# Nanobody variants against a Streptomyces DUF1877 family protein

The target is a DUF1877 family protein from Streptomyces.

Target sequence: MSLLVEVFVREPDGKRRILDVPDGVYQSGGFESWRTTVWGSEFVRSLGARFLPVLAEDDLYVEAEDVPGFQREVALLRSRLDEFAHGTHRPRTVEEHRHQIDTRLRIIEESSRKALEIGGGVLIW

Starting nanobody, numbered sequentially rather than by an antibody scheme: EVQLVESGGGLVQPGRSLTLSCAASGFTIDDVKMGWYRQAPGKQRELVAAILGNSTEYADSVKGRFTISRDNAKNSIYLQMNSLRPEDTALYYCARKFTAGGRFVYVWGQGTQVTVSS

The two are predicted to dock like this:
Amino acid sequence: MSLLVEVFVREPDGKRRILDVPDGVYQSGGFESWRTTVWGSEFVRSLGARFLPVLAEDDLYVEAEDVPGFQREVALLRSRLDEFAHGTHRPRTVEEHRHQIDTRLRIIEESSRKALEIGGGVLIW
Amino acid sequence: EVQLVESGGGLVQPGRSLTLSCAASGFTIDDVKMGWYRQAPGKQRELVAAILGNSTEYADSVKGRFTISRDNAKNSIYLQMNSLRPEDTALYYCARKFTAGGRFVYVWGQGTQVTVSS
């Protein structure tokens, strides 16, 4: 099982509506174990991340007003990708892991860009 | 009190189809994480399919054969199981997953047995 990265909008009644994803679009936020070993890792927390470490204890809802801050958090992690991979790679090799987290950070970036464009939020679950 | 009641299990031949139902009471299912889990003899309980809002996720072993769905008016979720295989034999549970006190909590039904055998 893997985490799913979704874009949502708030309906007038306050409920969230998750947008449909076109066939063939890869939505992975990583393996379920990554809640604690990657997104909730000491490395990510040590950078002062506010959003992704939530996944260690809950699903992550980034509301529309928080999307810009979330984008900055993701960009920070991407700028430190080699350190990130070295700190969180086990049991995989650093190179395999680096590729896997880079892929998921790009998926999250694209979903965040879409959320910002439509005034919506990001859900990782 | 929160309850989940599964139904629709049975004995079927390989290649056949079966639909499981899960009726929920004590809460509304439309904005909560729900799922179907299964446990085969001697194995750990595993997630089969999950639904949150209008989004769904599947275990690789069932993707393309099983479909989870939700009917908010009946406060129920369903699992359509097509092209059944002997390895799908298990006790199938409906579950609600939520967070309380910074940890995941599950509410389980009693389970419904699915047996796939020639």

All structures and effects described here are computed predictions, untested by experiment.

## CDR2 around target Trp125 and Ile18

What happens on changing the binder's serine 55 to threonine?

The mutant scores far below the starting design, which remains the working design. In CDR2, Ser55 hydrogen-bonds to target Glu6 and rests against target Ile18 and Trp125. With threonine, the binder cannot be placed reliably on the target. Threonine keeps a hydroxyl, so its extra methyl group may be what fails to fit.

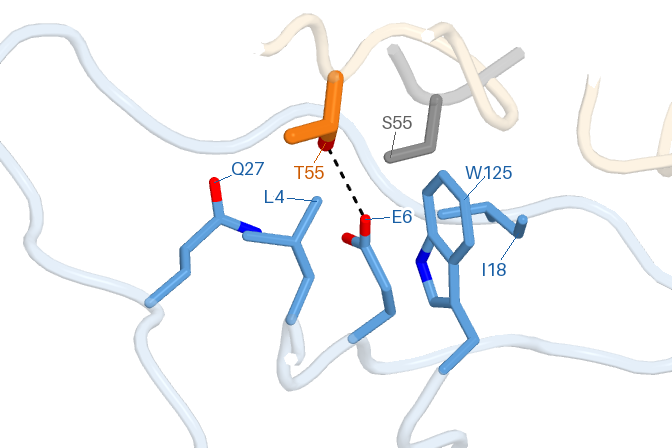
Serine 55 to threonine, with the old side chain in gray, the new one in orange and target residues, including Glu6, Ile18 and Trp125, in blue. In every panel, a dashed line is a polar contact in that particular model; the text follows the consensus of the predictions, so the two can differ.

How does leucine 52 to valine, in the same loop, fare?

Its predicted effect is strongly negative, and leucine stays. Binder Leu52 lies against target Trp125, whereas the mutant yields no dependable complex to inspect. The shorter valine may not reach the aromatic ring.

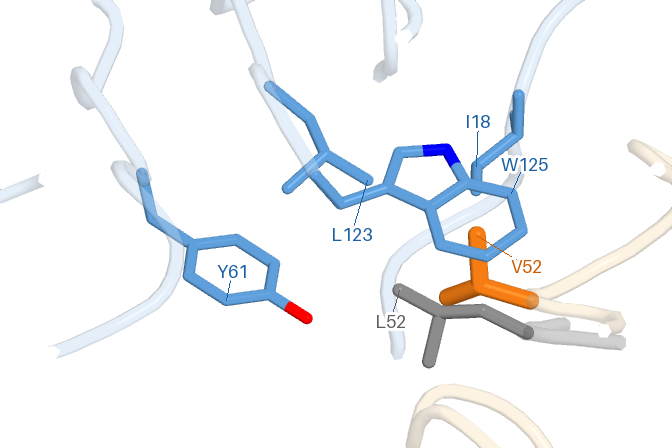
Leucine 52 to valine, beside target Ile18, Tyr61, Leu123 and Trp125.

What does glycine 53 to leucine do in CDR2?

It scores above the working design and is carried forward. Gly53 has no lasting contact with the target, while Leu53 leans on target Ile18. Covering more of this hydrophobic strand residue plausibly explains the gain.

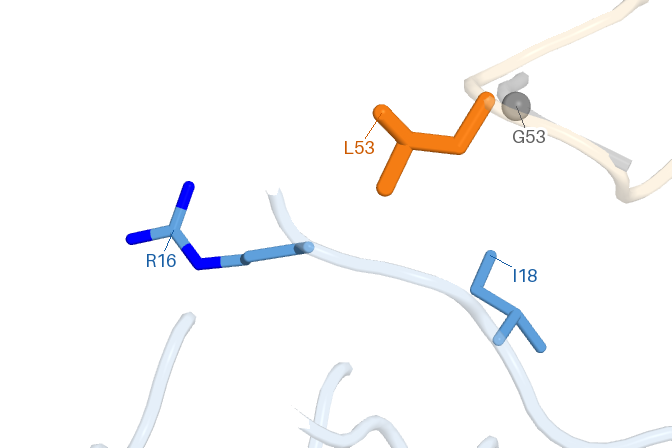
Glycine 53 to leucine, with target Arg16 and Ile18.

Where does serine 55 to leucine rank?

This mutant scores far below the working design and is dropped. The modelled complex becomes too uncertain to say what replaces serine's contacts. Leucine cannot hydrogen-bond to target Glu6 through its side chain, and together with the threonine result this suggests room for only a small polar residue.

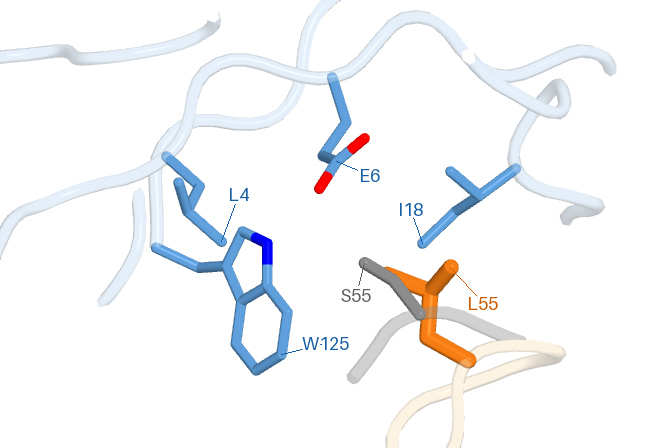
Serine 55 to leucine, among target Leu4, Glu6, Ile18 and Trp125.

## CDR3 and the acidic patch

What follows from changing threonine 99 to arginine in CDR3?

The predicted effect is negative, so threonine remains. Binder Thr99 hydrogen-bonds to the backbone of target Glu57 and to target Asp58, which it also lies against. Arginine keeps the backbone bond, touches both residues and adds a salt bridge to Glu57, but loses the hydrogen bond to Asp58. The charge pair apparently does not repay the loss of that bond from a short, less flexible side chain.

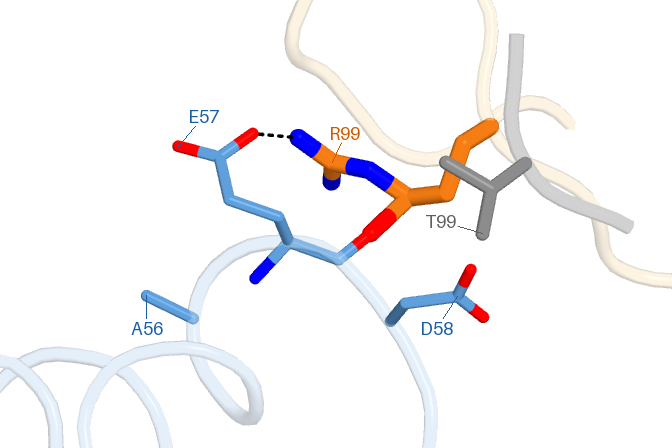
Threonine 99 to arginine, near target Ala56, Glu57 and Asp58.

## Around the target's chain ends

How does the binder respond to glutamate 57 to glutamine in CDR2?

The predicted effect is positive, and the edit joins the working design. Binder Glu57 contacts target Leu4. Glutamine keeps that contact, also meets target Met1 and Trp125, and hydrogen-bonds to the Trp125 backbone. Its neutral amide can donate a hydrogen bond, as a charged carboxylate cannot, which probably suits this spot.

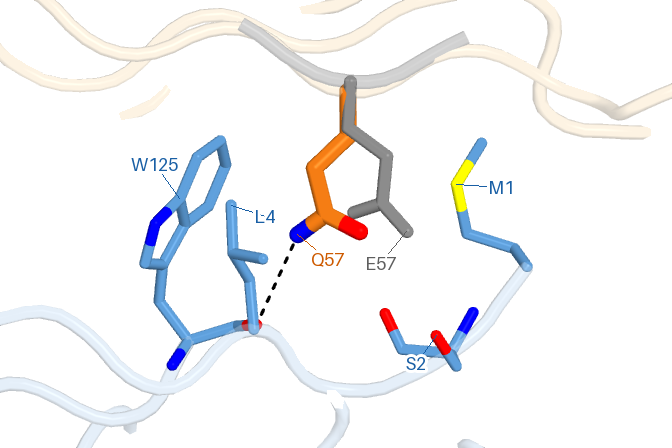
Binder glutamate 57 to glutamine, with target Met1, Ser2, Leu4 and Trp125.

What is the effect of lysine 33 to tyrosine in CDR1?

The mutant scores about level with the working design and is not kept. Binder Lys33 touches target Trp125 and forms a salt bridge with target Asp59, but sits near the like charge of target Arg35. Tyrosine retains the Trp125 contact and sheds both charge interactions, while binder Lys97 switches its salt bridge from target Glu32 to Asp59. These changes may roughly cancel.

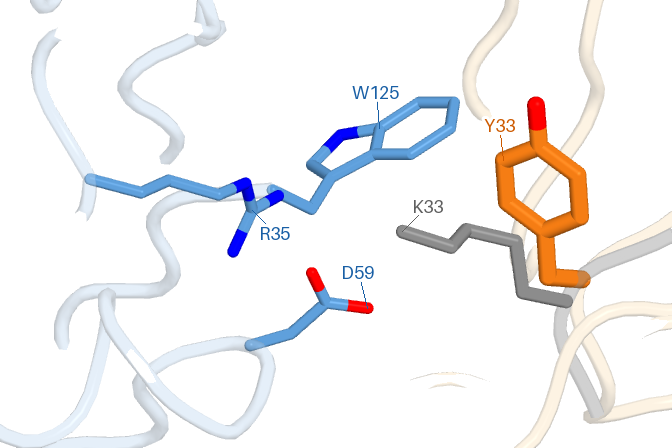
Lysine 33 to tyrosine, beside target Arg35, Asp59 and Trp125.

What about lysine 33 to arginine?

The predicted effect is neutral, and lysine stays. Arginine reproduces the bridge to target Asp59, the contact with Trp125 and the closeness to Arg35, as might be expected of another long, positive side chain. Binder Leu52 loses touch with target Leu123, at no evident net cost.

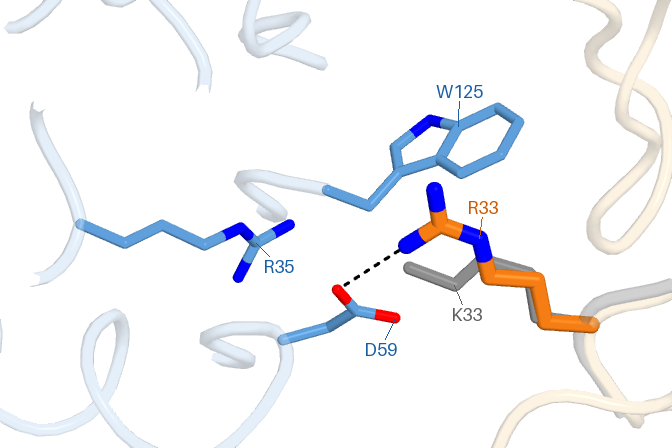
Lysine 33 to arginine, beside target Arg35, Asp59 and Trp125.

How does glutamine 57 to tryptophan in CDR2 compare?

It scores below the working design, which keeps glutamine. Tryptophan still lies against target Met1 and Leu4 but gives up both the packing and the backbone hydrogen bond with target Trp125. Aromatic bulk seems a poor substitute for a well-placed amide.

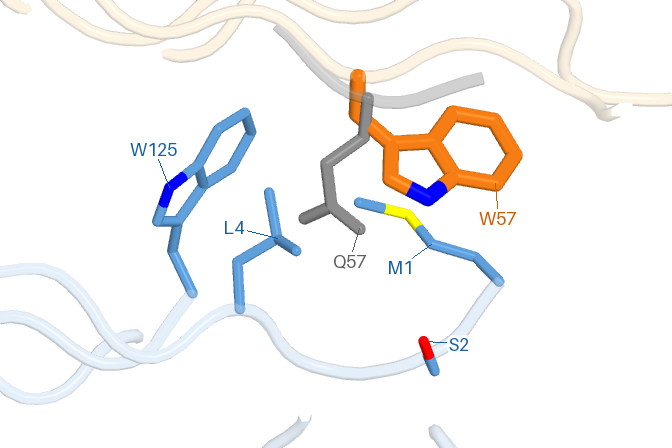
Glutamine 57 to tryptophan, with target Met1, Ser2, Leu4 and Trp125.

## The margins of the interface

What comes of changing valine 32 to glutamine in CDR1?

The mutant scores above the working design and takes its place. Neither residue makes a persistent contact with the target, so the contacts do not explain this gain.

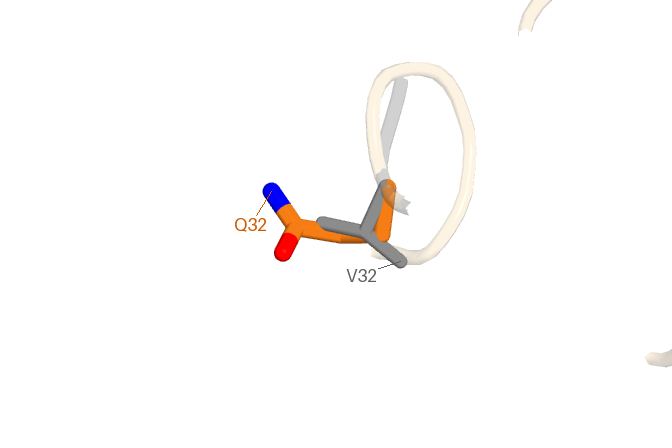
Valine 32 to glutamine, with no target residue near enough to be drawn.

Where does leucine 53 to isoleucine in CDR2 land?

It scores about the same as the working design, and leucine is retained. Both isomers rest on target Arg16 and Ile18, suggesting that this site accepts a hydrophobic side chain with either branching pattern.

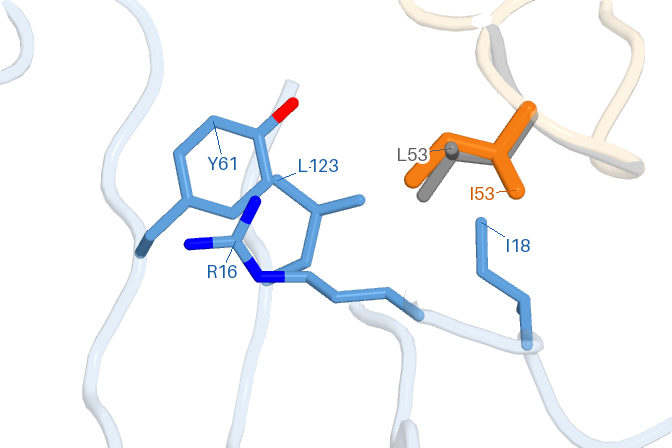
Leucine 53 to isoleucine, near target Arg16, Ile18, Tyr61 and Leu123.

What does tyrosine 58 to arginine do in CDR2?

The prediction is essentially unchanged, so tyrosine stays. Either side chain only grazes target Met1, which may be why such different chemistry matters so little.

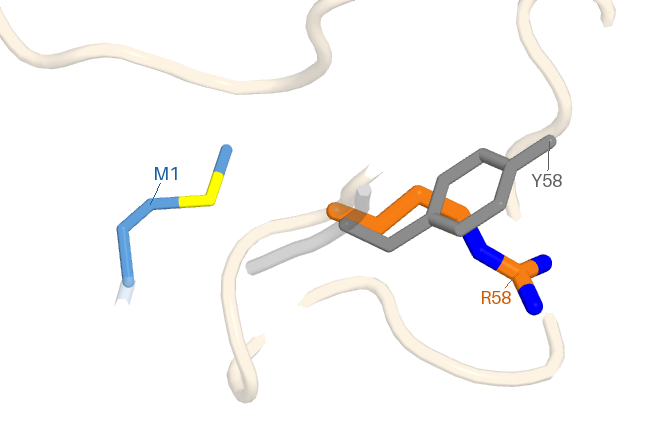
Tyrosine 58 to arginine, with target Met1.

## CDR2 against the target's strands

How does the binder's leucine 52 to glutamate fare?

The predicted effect is large and negative, and the edit is discarded. Leu52 nestles against target Leu123 and Trp125. Glutamate keeps the Trp125 contact and hydrogen-bonds to target Tyr61, but loses Leu123 and brings a negative charge close to target Asp59. Poorer packing and charge repulsion probably outweigh the new bond.

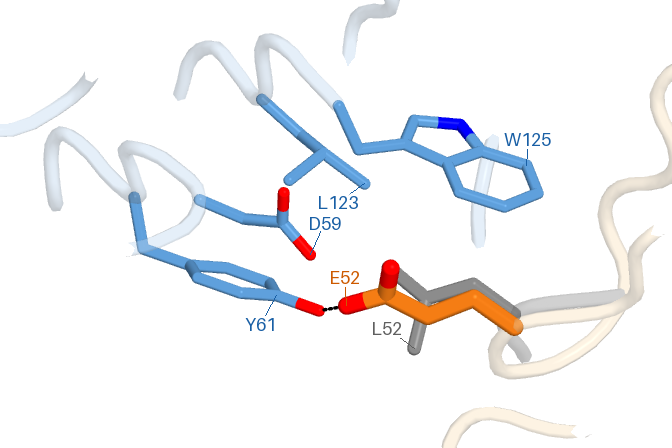
Leucine 52 to glutamate, among target Asp59, Tyr61, Leu123 and Trp125.

What happens with leucine 52 to methionine?

This mutant scores far below the working design, so leucine remains. Methionine still reaches target Leu123 and Trp125, although binder Leu53 loses its contact with target Arg16. That modest change hardly explains so large a drop. Taken with valine and glutamate, it suggests that the site depends on leucine's particular shape.

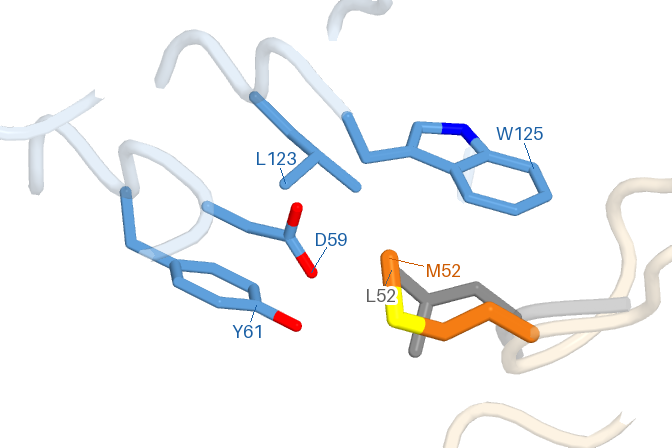
Leucine 52 to methionine, among target Asp59, Tyr61, Leu123 and Trp125.

What is the result of asparagine 54 to leucine?

The predicted effect is strongly negative, and asparagine is kept. Binder Asn54 sits against target Ile18 and hydrogen-bonds to its backbone, while Leu54 holds no consistent target contact. Its neighbours suffer too: binder Leu53 parts from target Arg16, and binder Ser55 from target Ile18. The amide may therefore anchor this stretch of CDR2 to the strand.

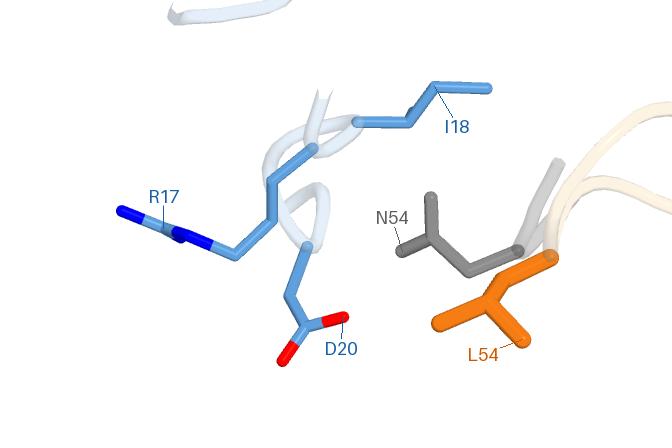
Asparagine 54 to leucine, near target Arg17, Ile18 and Asp20.

How does the binder's isoleucine 51 to valine compare?

It scores on a par with the working design and is not adopted. Both residues merely brush target Trp125, so trimming a carbon probably leaves the interface undisturbed.

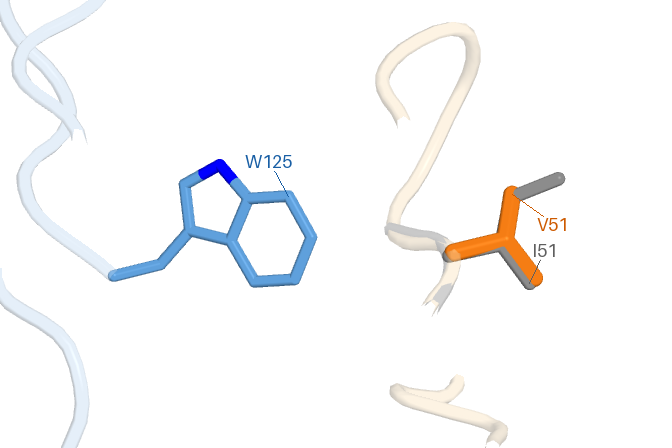
Isoleucine 51 to valine, with target Trp125.

What does glutamine 57 to tryptophan do now that the binder carries Gln32?

The mutant scores below the working design, and glutamine stays. Tryptophan keeps the contacts with target Met1 and Leu4 and this time hydrogen-bonds to the backbone of target Ser2. It again loses glutamine's interactions with target Trp125, the likely cost in both cases.

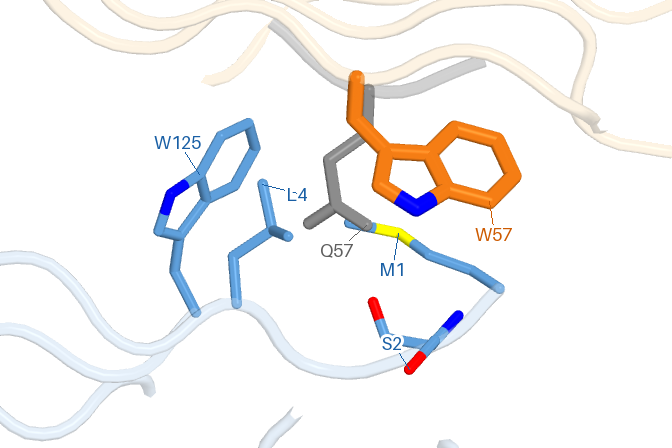
Glutamine 57 to tryptophan, shown with target Met1, Ser2, Leu4 and Trp125.

## The whole interface

The best design combines glycine 53 to leucine, glutamate 57 to glutamine and valine 32 to glutamine. It scores far above the start, and its interface is predicted with confidence.

Final sequence: EVQLVESGGGLVQPGRSLTLSCAASGFTIDDQKMGWYRQAPGKQRELVAAILLNSTQYADSVKGRFTISRDNAKNSIYLQMNSLRPEDTALYYCARKFTAGGRFVYVWGQGTQVTVSS

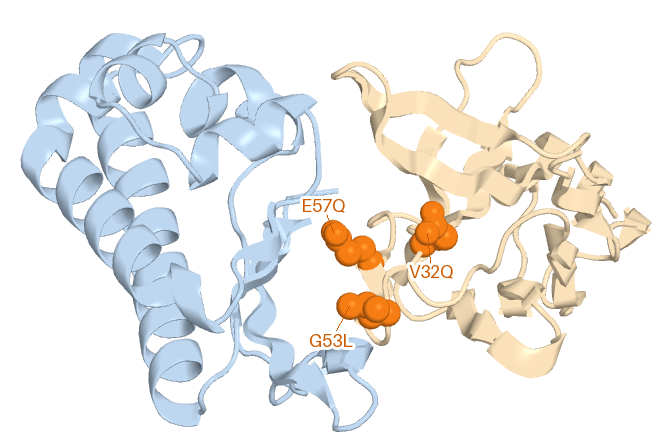
The final complex, with the target in pale blue, the binder in pale orange and the side chains that differ from the start as orange spheres.

The predictions favor a CDR2 fitted closely to target Ile18, Leu123 and Trp125. On the binder, that means leucine at 52, leucine or isoleucine at 53, asparagine at 54 to bond with the target's Ile18 backbone, and a small serine at 55 to meet target Glu6. At binder position 57 they favor glutamine, which bonds to the target's Trp125 backbone. Binder Leu47 and Ala50 add packing on target Met1 and Trp125 respectively, though neither is varied.

On the polar side, binder Thr99 hydrogen-bonds to target Glu57 and Asp58, and binder position 33 accepts lysine, arginine or tyrosine against Trp125. Binder Lys97 pairs with target Glu32, and binder Phe104 covers target Arg35, Glu57 and Asp58, with no edit testing either. Glutamine is preferred to valine at binder position 32, for reasons the contacts do not reveal.

The predictions argue against enlarging the binder's Ser55, replacing Leu52 even with valine or methionine, trading the Asn54 amide for a hydrophobic group, and placing glutamate or tryptophan at 57 or arginine at 99.